A histidine sits on one of the helices of this target, where a tyrosine and a leucine from the starting nanobody meet it. Its ring can both form hydrogen bonds and offer a flat face for packing, and here it does both. The target is a calponin-homology (CH) domain-containing protein from Durocryptodira. All structures and binding outcomes here come from computation, not measurement.

Target sequence: PPKEKPKRPALDRRELTRPRLAPRAQSRKALVEKFGGAASGPAPNIKKTGGTNTIKNMLLEWCRAKTRGYEHVDIQNFSSSWSSGLAFCALIHKFFPDAFDYAALDPANRRENFALAFATAEQHADCAPLLEVEDMVRMSVPDSKCVYTYVQELYRSLVDKGLVKTKKK

Starting nanobody: EVQLVESGGGVVQPGGSLRLSCAASGFTFDILVMYWYRQAAGIERELIASIMRGGSTNYVDSVKGRFTISRDNSENTMYLQMNSLRAEDTGLYYCAAIPLRSTYGEIYWGQGTLVTVSS

Predicted starting complex, target first:
């Protein structure tokens, strides 16, 4: 695999394991609240209504393509399709198949699925942890704007890592 | 305080074996998944093996068939049995853990234990 800068060994992790809120956690909550409340405003980076829907649909199709063949996953939207947490796990596992055993996961274990997915994406893709496990577990169906925002961040992080190729010349 | 402490590193000849341990202490909660990473000179740290609370394992291709990861959930201890060691296995070996109740993507790291495979 290409050489990317992983997180520094134990020293950096020890600072994160201390019982305190990291600035990243504060930023994560602010970002989720900001985008979660954007029902009346432009959510993506394009202000045209048609452009916004087209970008959202392209991202949905990308998610569907990347999770093809994953058991218990049939992504049809950015809400109910993500309720078990396995859609997040499958998408992330597609890019980091050695990080965990997808076949061992159970759609009923929602807390475990969300925790595994978000931690794996942050550790391996440097994807900002925009969603909290407790918020996802508390709601039976996740908020579509929150899921869309997270998946956009994941996509962007994977592009930055060179794991997703953009076809623009 | 929550700690991960690796042990078992050392110097070994090619073809030899070592068994690494990672003891988790100070945890008041279950550990969802544990990992072994390694970092060789001039190379970024890489994941080599994982083991989930239920015992399911995963390995990168370069260690499959030679390394075996296992865990004792009652002792919160993980092991890495390394057989048929090669010079390319030389490096610092870190354990890492994700707790079951990871609200903010918390991951815990050990300090690393050095493995040197010298001819």
């Amino acid at each position: 695999p290409p050489k990317e800068k992983p997180k520094r060994p134990a020293l950096d992790r020890r600072e994160l394991t201390r019982p305190r809120l990291a600035p990243r956690a504060q930023s994560r909550k602010a970002l989720v609240e900001k985008f979660g409340g954007a029902a009346s405003g432009p959510a993506p980076n394009i202000k045209k209504t048609g452009g916004t829907n087209t970008i959202k649909n392209m991202l949905l199709e990308w998610c569907r393509a990347k999770t093809r063949g994953y058991e218990h996953v049939d992504i049809q939207n950015f809400s109910s399709s993500w309720s078990s947490g396995l859609a997040f796990c499958a998408l992330i596992h597609k890019f980091f198949p050695d990080a965990f055993d997808y076949a061992a996961l159970d759609p009923a274990n929602r807390r475990e699925n969300f925790a595994l997915a978000f931690a794996t994406a942050e550790q391996h893709a440097d994807c900002a942890p925009l969603l909290e496990v407790e918020d996802m577990v508390r709601m039976s169906v996740p908020d579509s704007k929150c899921v869309y925002t997270y998946v956009q961040e994941l996509y962007r992080s994977l592009v930055d890592k060179g794991l997703v190729k953009t076809k623009k010349k | 305080e929550v700690q991960l402490v690796e042990s078992g590193g050392g110097v070994v000849q090619p073809g030899g074996s070592l068994r690494l341990s990672c003891a988790a202490s100070g945890f008041t909660f279950d550990i969802l998944v544990m990992y072994w990473y390694r970092q060789a000179a001039g190379i970024e740290r890489e994941l080599i093996a994982s083991i989930m609370r239920g015992g399911s394992t995963n390995y990168v291709d370069s260690v499959k068939g030679r390394f075996t990861i296992s865990r004792d959930n009652s002792e919160n201890t993980m092991y890495l049995q390394m057989n048929s060691l090669r010079a390319e296995d030389t490096g610092l070996y870190y354990c890492a853990a994700i707790p079951l109740r990871s609200t903010y993507g918390e991951i815990y790291w050990g300090q690393g234990t050095l493995v040197t495979v010298s001819s």

Numbering runs sequentially along each chain, without an antibody scheme. The histidine is target H124, and its binder partners are framework residues Y37 and L47. Among the binder's variable loops, CDR2 lies along target P97 to D101, while CDR3 reaches across the helix carrying target E112, A119 and Q123. Each variant is built on the current lead, the best design so far.

## Variant 1: position 105

Swapping G to A at position 105 in CDR3 gives a predicted loss. The glycine just grazes target A119 and E122, and with alanine the binder cannot be placed reliably. There may be little room for a methyl group, or the loop may need glycine's flexibility.

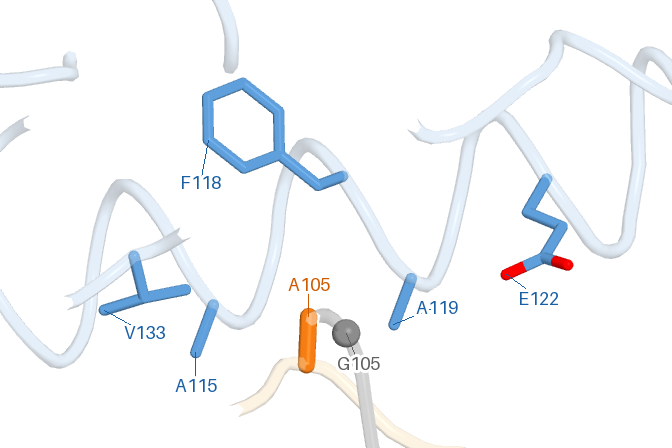
G to A at position 105 near target A119 and E122, with the old side chain gray, the new one orange and target residues blue. Throughout, dashed lines are the polar contacts of just the one model drawn; some don't hold up in repeat predictions, and the text doesn't count them.

## Variant 2: positions 58, 98 and 103

N to K at position 58, I to L at position 98 and T to S at position 103 bring a large predicted gain, making this the current lead.

In CDR2, K58 keeps the hydrogen bond to the backbone of target P97, and its longer chain lies against F100 and D101 as well as D98. In CDR3, L98 reaches target L116 in addition to A119, a good hydrophobic match. Binder S103 forms a backbone-to-backbone hydrogen bond with target V133, which threonine only brushed. As the pose shifts, binder S50 bonds to the backbone of target A99 and binder I107 meets target A119. No swap can take the credit alone.

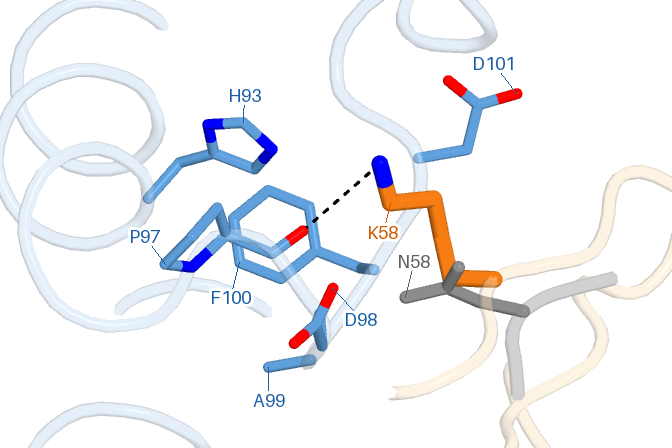
N to K at position 58, with target P97, D98, F100 and D101.

## Variant 3: positions 28, 32 and 100

With T to D at position 28, L to F at position 32 and L to I at position 100, the nanobody is predicted to bind much worse. Both leucines rest against target E112 in the lead, while T28 in CDR1 has no lasting contact. No dependable pose emerges. The phenyl ring may crowd the helix, but its effect is not isolated.

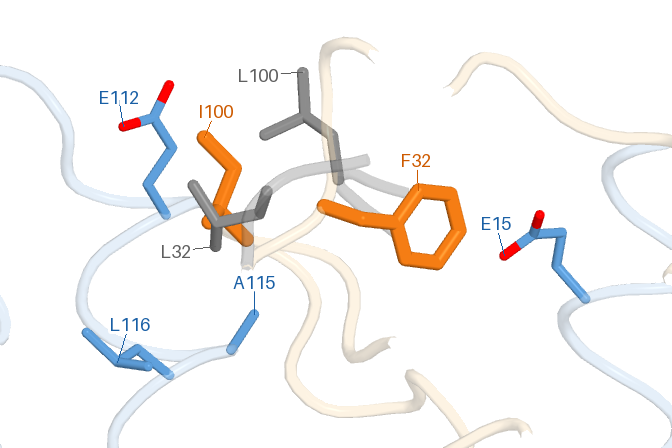
L to I at position 100 and L to F at position 32, overlaid on the earlier pose near target E112 and L116.

## Variant 4: positions 54, 99 and 107

This variant combines G to R at position 54, P to L at position 99 and I to Y at position 107. The modelled interaction gets much weaker, and the pose is uncertain. Of the original residues, only I107 steadily touches the target, at A119 and Q123. Glycine and proline often set loop shape, so replacing them may distort CDR2 and CDR3.

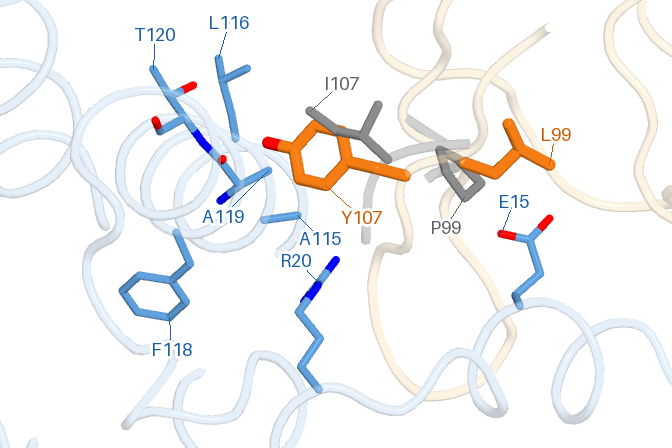
I to Y at position 107 and P to L at position 99, overlaid on the earlier pose near target L116 and A119.

## Variant 5: positions 29, 103 and 105

F to K at position 29, S to N at position 103 and G to W at position 105 produce a large predicted loss. In the lead, F29 makes no stable contact, S103 bonds to target V133, and G105 skims target A115, A119 and V133. The variant has no trustworthy placement, plausibly because tryptophan is too large to lie so close to the helix.

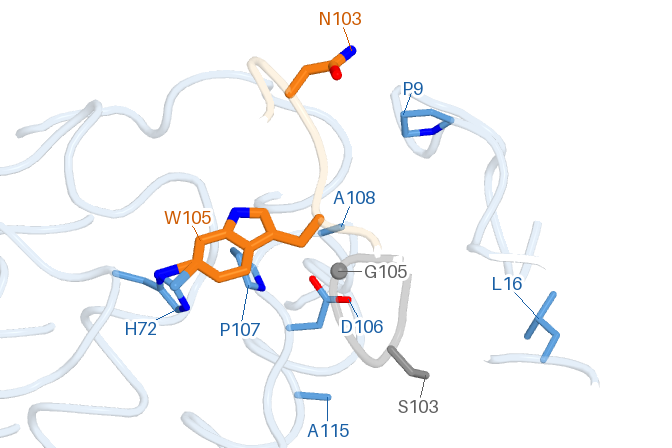
G to W at position 105 and S to N at position 103, with target residues including D106, P107 and A115.

## Variant 6: positions 29, 33 and 104

After F to H at position 29, V to L at position 33 and Y to W at position 104, the design is expected to be a much weaker binder. In the lead, V33 in CDR1 lightly touches target L116, and Y104 leans on target R24 and E132. Larger side chains may fit poorly at either spot, though there is no reliable pose to confirm it.

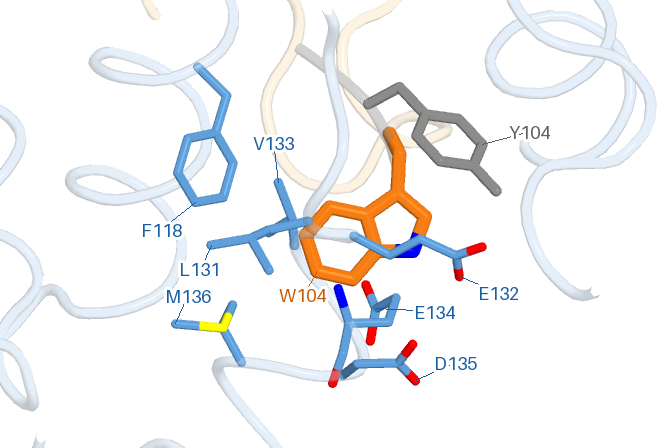
Y to W at position 104, overlaid on the earlier pose near target L131, E132 and V133.

## Variant 7: positions 53, 59 and 100

R to N at position 53, Y to H at position 59 and L to I at position 100 yield a predicted gain, and all are carried into the current lead.

The contacts do not readily explain it. Binder position 53 gives up its salt bridge to target E112, H59 grazes target D98 as tyrosine did, and I100 sits against target E112 as leucine did. The pose shifts, bringing binder L47 onto target D98, so the benefit may lie in the overall fit.

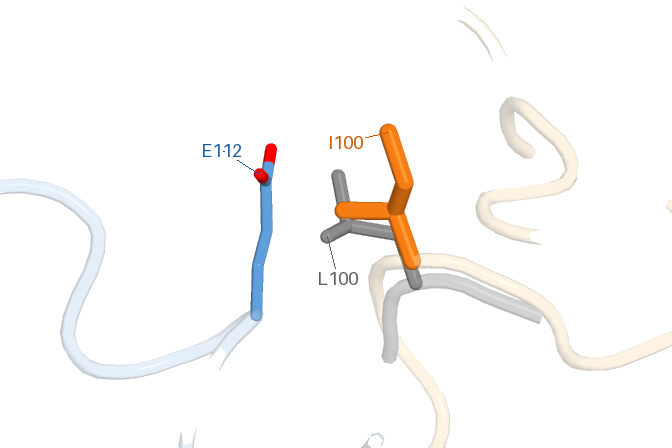
L to I at position 100 beside target E112, with the old binder overlaid on the new pose.

## Variant 8: positions 53, 59 and 107

Taking N to R at position 53, H to Y at position 59 and I to F at position 107 makes the modelled interaction weaker. In a shifted pose, R53 regains its salt bridge with target E112, Y59 brushes target D98, and F107 covers target A119 and Q123 as isoleucine did. A salt bridge need not be a net benefit, since both charges must shed water to form it.

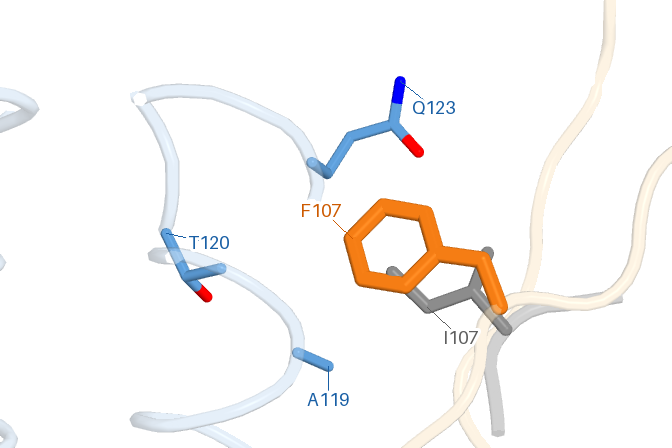
I to F at position 107 near target A119, T120 and Q123, with the old binder overlaid on the new pose.

## Variant 9: positions 58, 100 and 102

The swaps are K to H at position 58, I to H at position 100 and S to W at position 102, and the predicted loss is large. The binder finds no convincing pose. Histidine may lack lysine's reach along target P97 to D101 or isoleucine's fit against target E112. Tryptophan also adds bulk where serine only skims target A115 and V133.

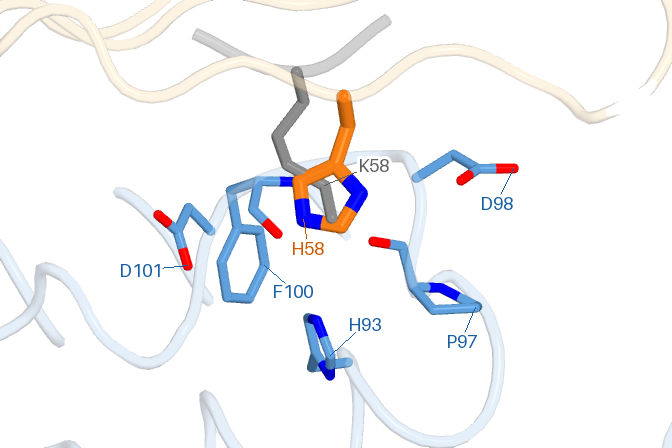
K to H at position 58, with target P97, D98, F100 and D101.

## Variant 10: positions 32, 98 and 106

A design with L to S at position 32, L to Y at position 98 and E to V at position 106 is predicted to bind far worse. Its placement is unresolved. Serine removes most of the side chain that meets target E112, and tyrosine may be too big and polar for target L116 and A119. Binder E106 has only a glancing contact with target R20 to lose.

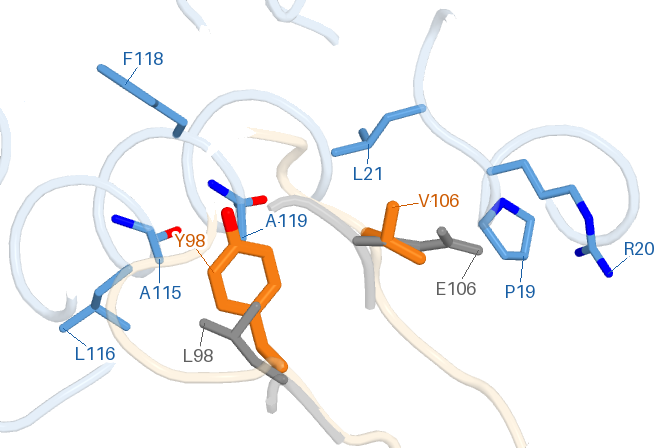
L to Y at position 98 and E to V at position 106, overlaid on the earlier pose near target R20, L116 and A119.

## Variant 11: positions 101, 103 and 105

Within CDR3, R to N at position 101, S to N at position 103 and G to L at position 105 weaken the modelled interaction sharply. In the lead, these positions lie by target R111, V133 and the A115/A119 surface, respectively. As with alanine and tryptophan at 105, no reliable pose remains, which suggests that the loop needs glycine there.

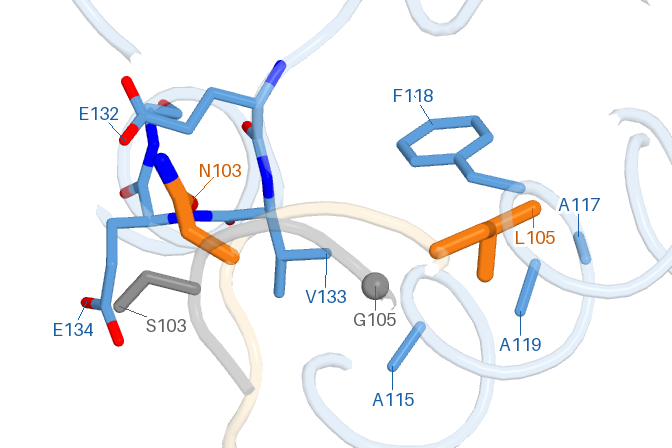
S to N at position 103 and G to L at position 105, overlaid on the earlier pose near target A115, A119 and V133.

## Variant 12: position 101

On its own, R to Y at position 101 causes a large predicted loss and leaves the pose undetermined. The arginine scarcely touches target R111, a like charge, so that contact offers little explanation. Its charge may suit the nearby acidic target loop around E132 and E134.

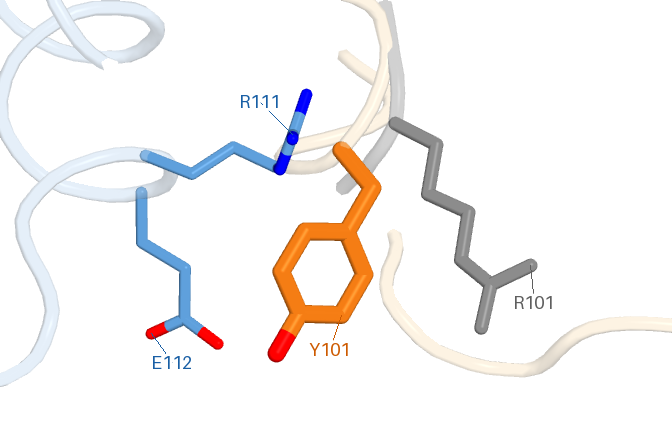
R to Y at position 101, overlaid on the earlier pose near target R111 and E112.

## Variant 13: positions 35, 98 and 102

Y to G at position 35, L to V at position 98 and S to D at position 102 give what is expected to be a far weaker binder, with no settled pose. Binder Y35 brushes target A99 and L116, and L98 covers target L116 and A119, so shrinking both may leave a gap. Aspartate also puts a charge near nonpolar target A115 and V133.

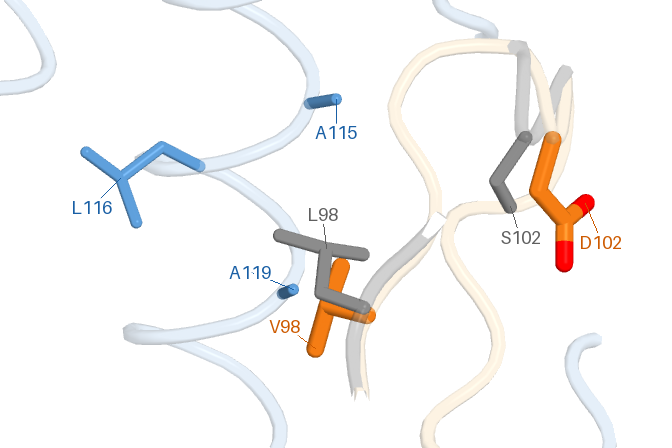
L to V at position 98 and S to D at position 102, overlaid on the earlier pose near target A115, L116 and A119.

## Variant 14: position 107

I to F at position 107 leaves predicted binding about unchanged, and the lead keeps isoleucine. Either side chain lies against target A119 and Q123. As the pose shifts, binder M52 gains contact with target F100 and A104 while binder S103 loses its bond to target V133, perhaps an even trade. This points toward the swaps at 53 and 59 as contributors to the loss in variant 8.

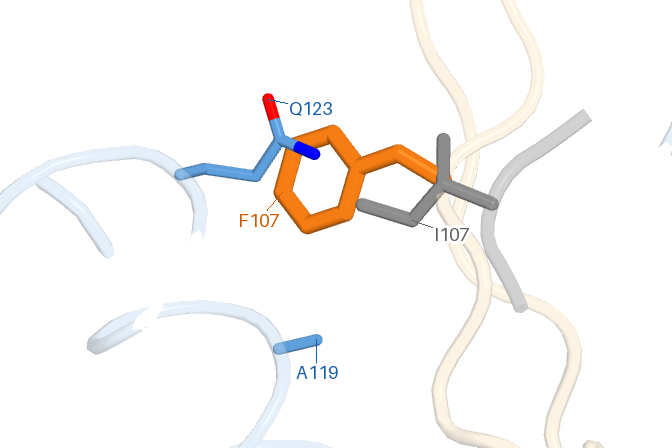
I to F at position 107, with target A119 and Q123.

## Variant 15: positions 59, 98 and 103

With H to Y at position 59, L to I at position 98 and S to T at position 103, the nanobody is predicted to bind worse. Binder I98 no longer reaches target L116. In the shifted pose, binder S50 loses its bond to target A99, and I107 leaves target A119 and Q123.

Binder Y59 still grazes target D98, while T103 keeps the backbone bond to target V133 and adds contact with E132. That bond therefore does not require serine, and the lost contacts are a likelier explanation.

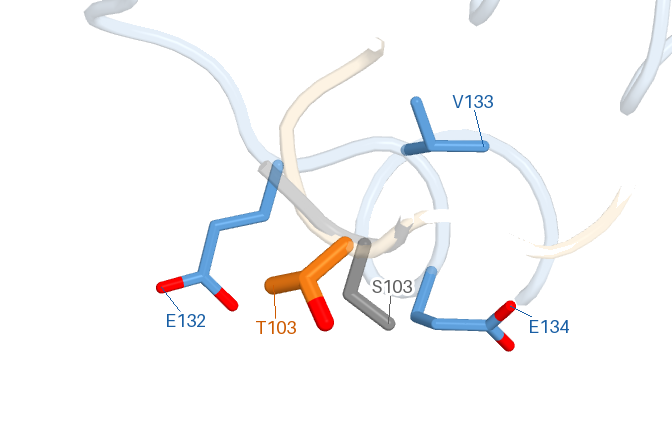
S to T at position 103, with target E132, V133 and E134.

## Variant 16: positions 50, 101 and 104

S to V at position 50, R to Q at position 101 and Y to N at position 104 add up to a large predicted loss. Valine has no hydroxyl to offer the backbone of target A99, and asparagine lacks the ring that rests on target R24 and E132. The binder adopts a different pose, with V50 on target L130, N104 on target T166 and Q101 just reaching target P44 and I55.

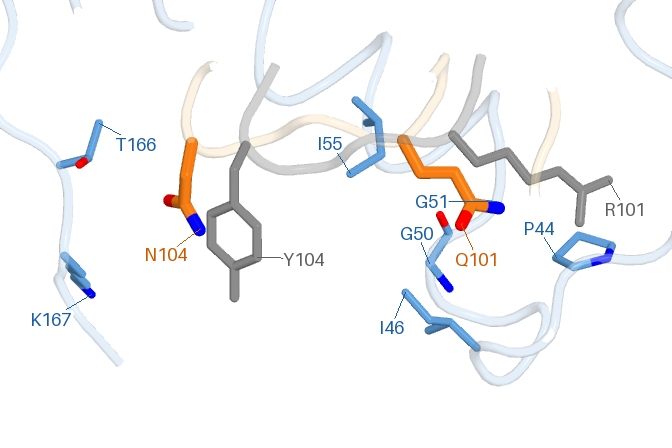
Y to N at position 104 and R to Q at position 101 near target P44, I55 and T166, with the old binder overlaid on the new pose.

## Variant 17: position 29

Swapping F to S at position 29 makes the modelled interaction stronger, and this becomes the current lead. Neither residue has a steady contact with the target, so the effect is presumably indirect, perhaps through the shape of CDR1. Elsewhere, binder R101 settles against target R111, and binder L47 leaves target D98.

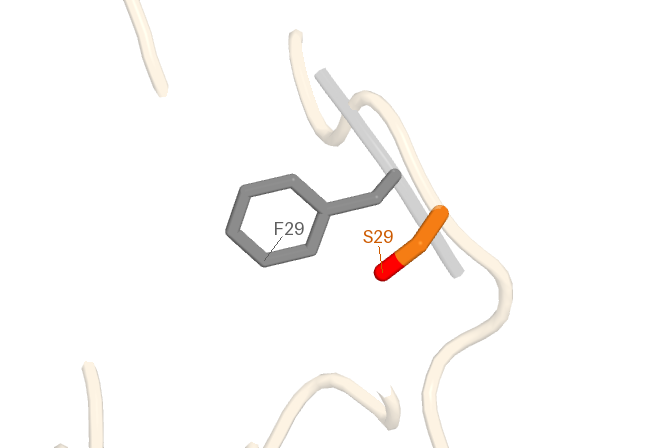
F to S at position 29, with no target residue close enough to draw.

## Variant 18: positions 33, 35 and 50

V to I at position 33, Y to V at position 35 and S to G at position 50 are predicted to make binding much worse. The variant cannot be positioned with confidence. Glycine removes the hydroxyl that likely bonds to the backbone of target A99, and the CDR1 swaps may disturb the light contacts around target L116.

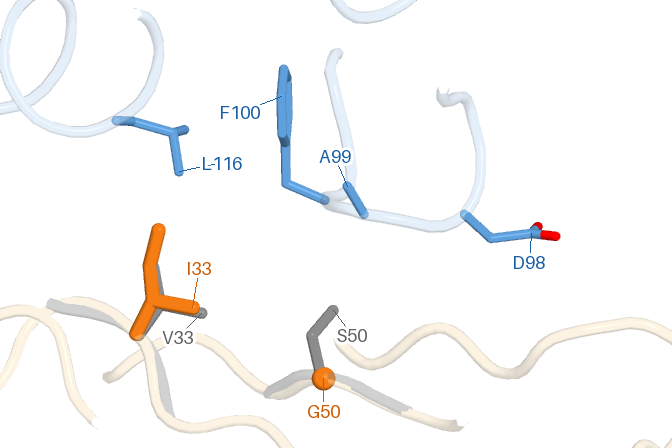
V to I at position 33 and S to G at position 50, overlaid on the earlier pose near target A99 and L116.

## What the predictions favor

Variant 17 is the best design overall and is expected to be a much stronger binder than the start. It carries the swaps from variants 2, 7 and 17, giving S29, N53, K58, H59, L98, I100 and S103, and its interface is predicted with confidence.

Final nanobody: EVQLVESGGGVVQPGGSLRLSCAASGFTSDILVMYWYRQAAGIERELIASIMNGGSTKHVDSVKGRFTISRDNSENTMYLQMNSLRAEDTGLYYCAALPIRSSYGEIYWGQGTLVTVSS

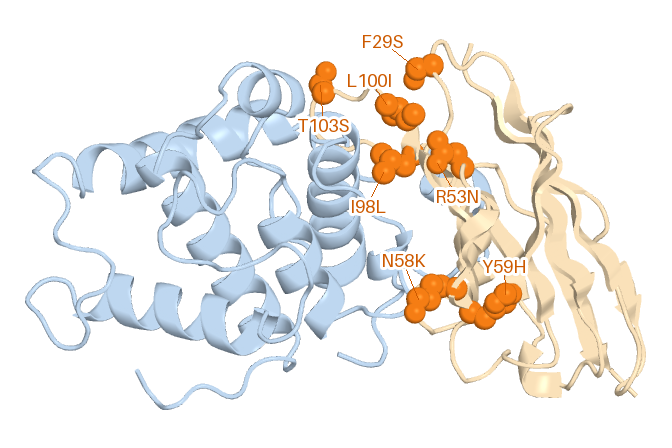
The whole final complex, with the target pale blue, the binder pale orange and side chains that differ from the start as orange spheres.

Along the target helix, the predictions favor mainly medium-sized hydrophobic side chains: binder L98 on target L116 and A119, and binder L32 and I100 against target E112. Binder position 107 takes isoleucine or phenylalanine over target A119 and Q123. Framework Y37 and L47 hold target H124, although neither is varied here.

The target's loops call for hydrogen bonds and side chains with reach. Binder S50 bonds to the backbone of target A99, binder S56 bonds to target D101, and binder K58 stretches along target D98, F100 and D101. In CDR3, S103 pairs backbones with target V133, Y104 covers target P129, L131 and E132, and R101 forms a salt bridge with target E134.

The predictions disfavor replacing binder G105 or putting tyrosine at 101. Less certainly, because those swaps come in groups, they favor keeping L98, Y104 and the serines at 50 and 102, and they give no support to restoring R53 just for its salt bridge.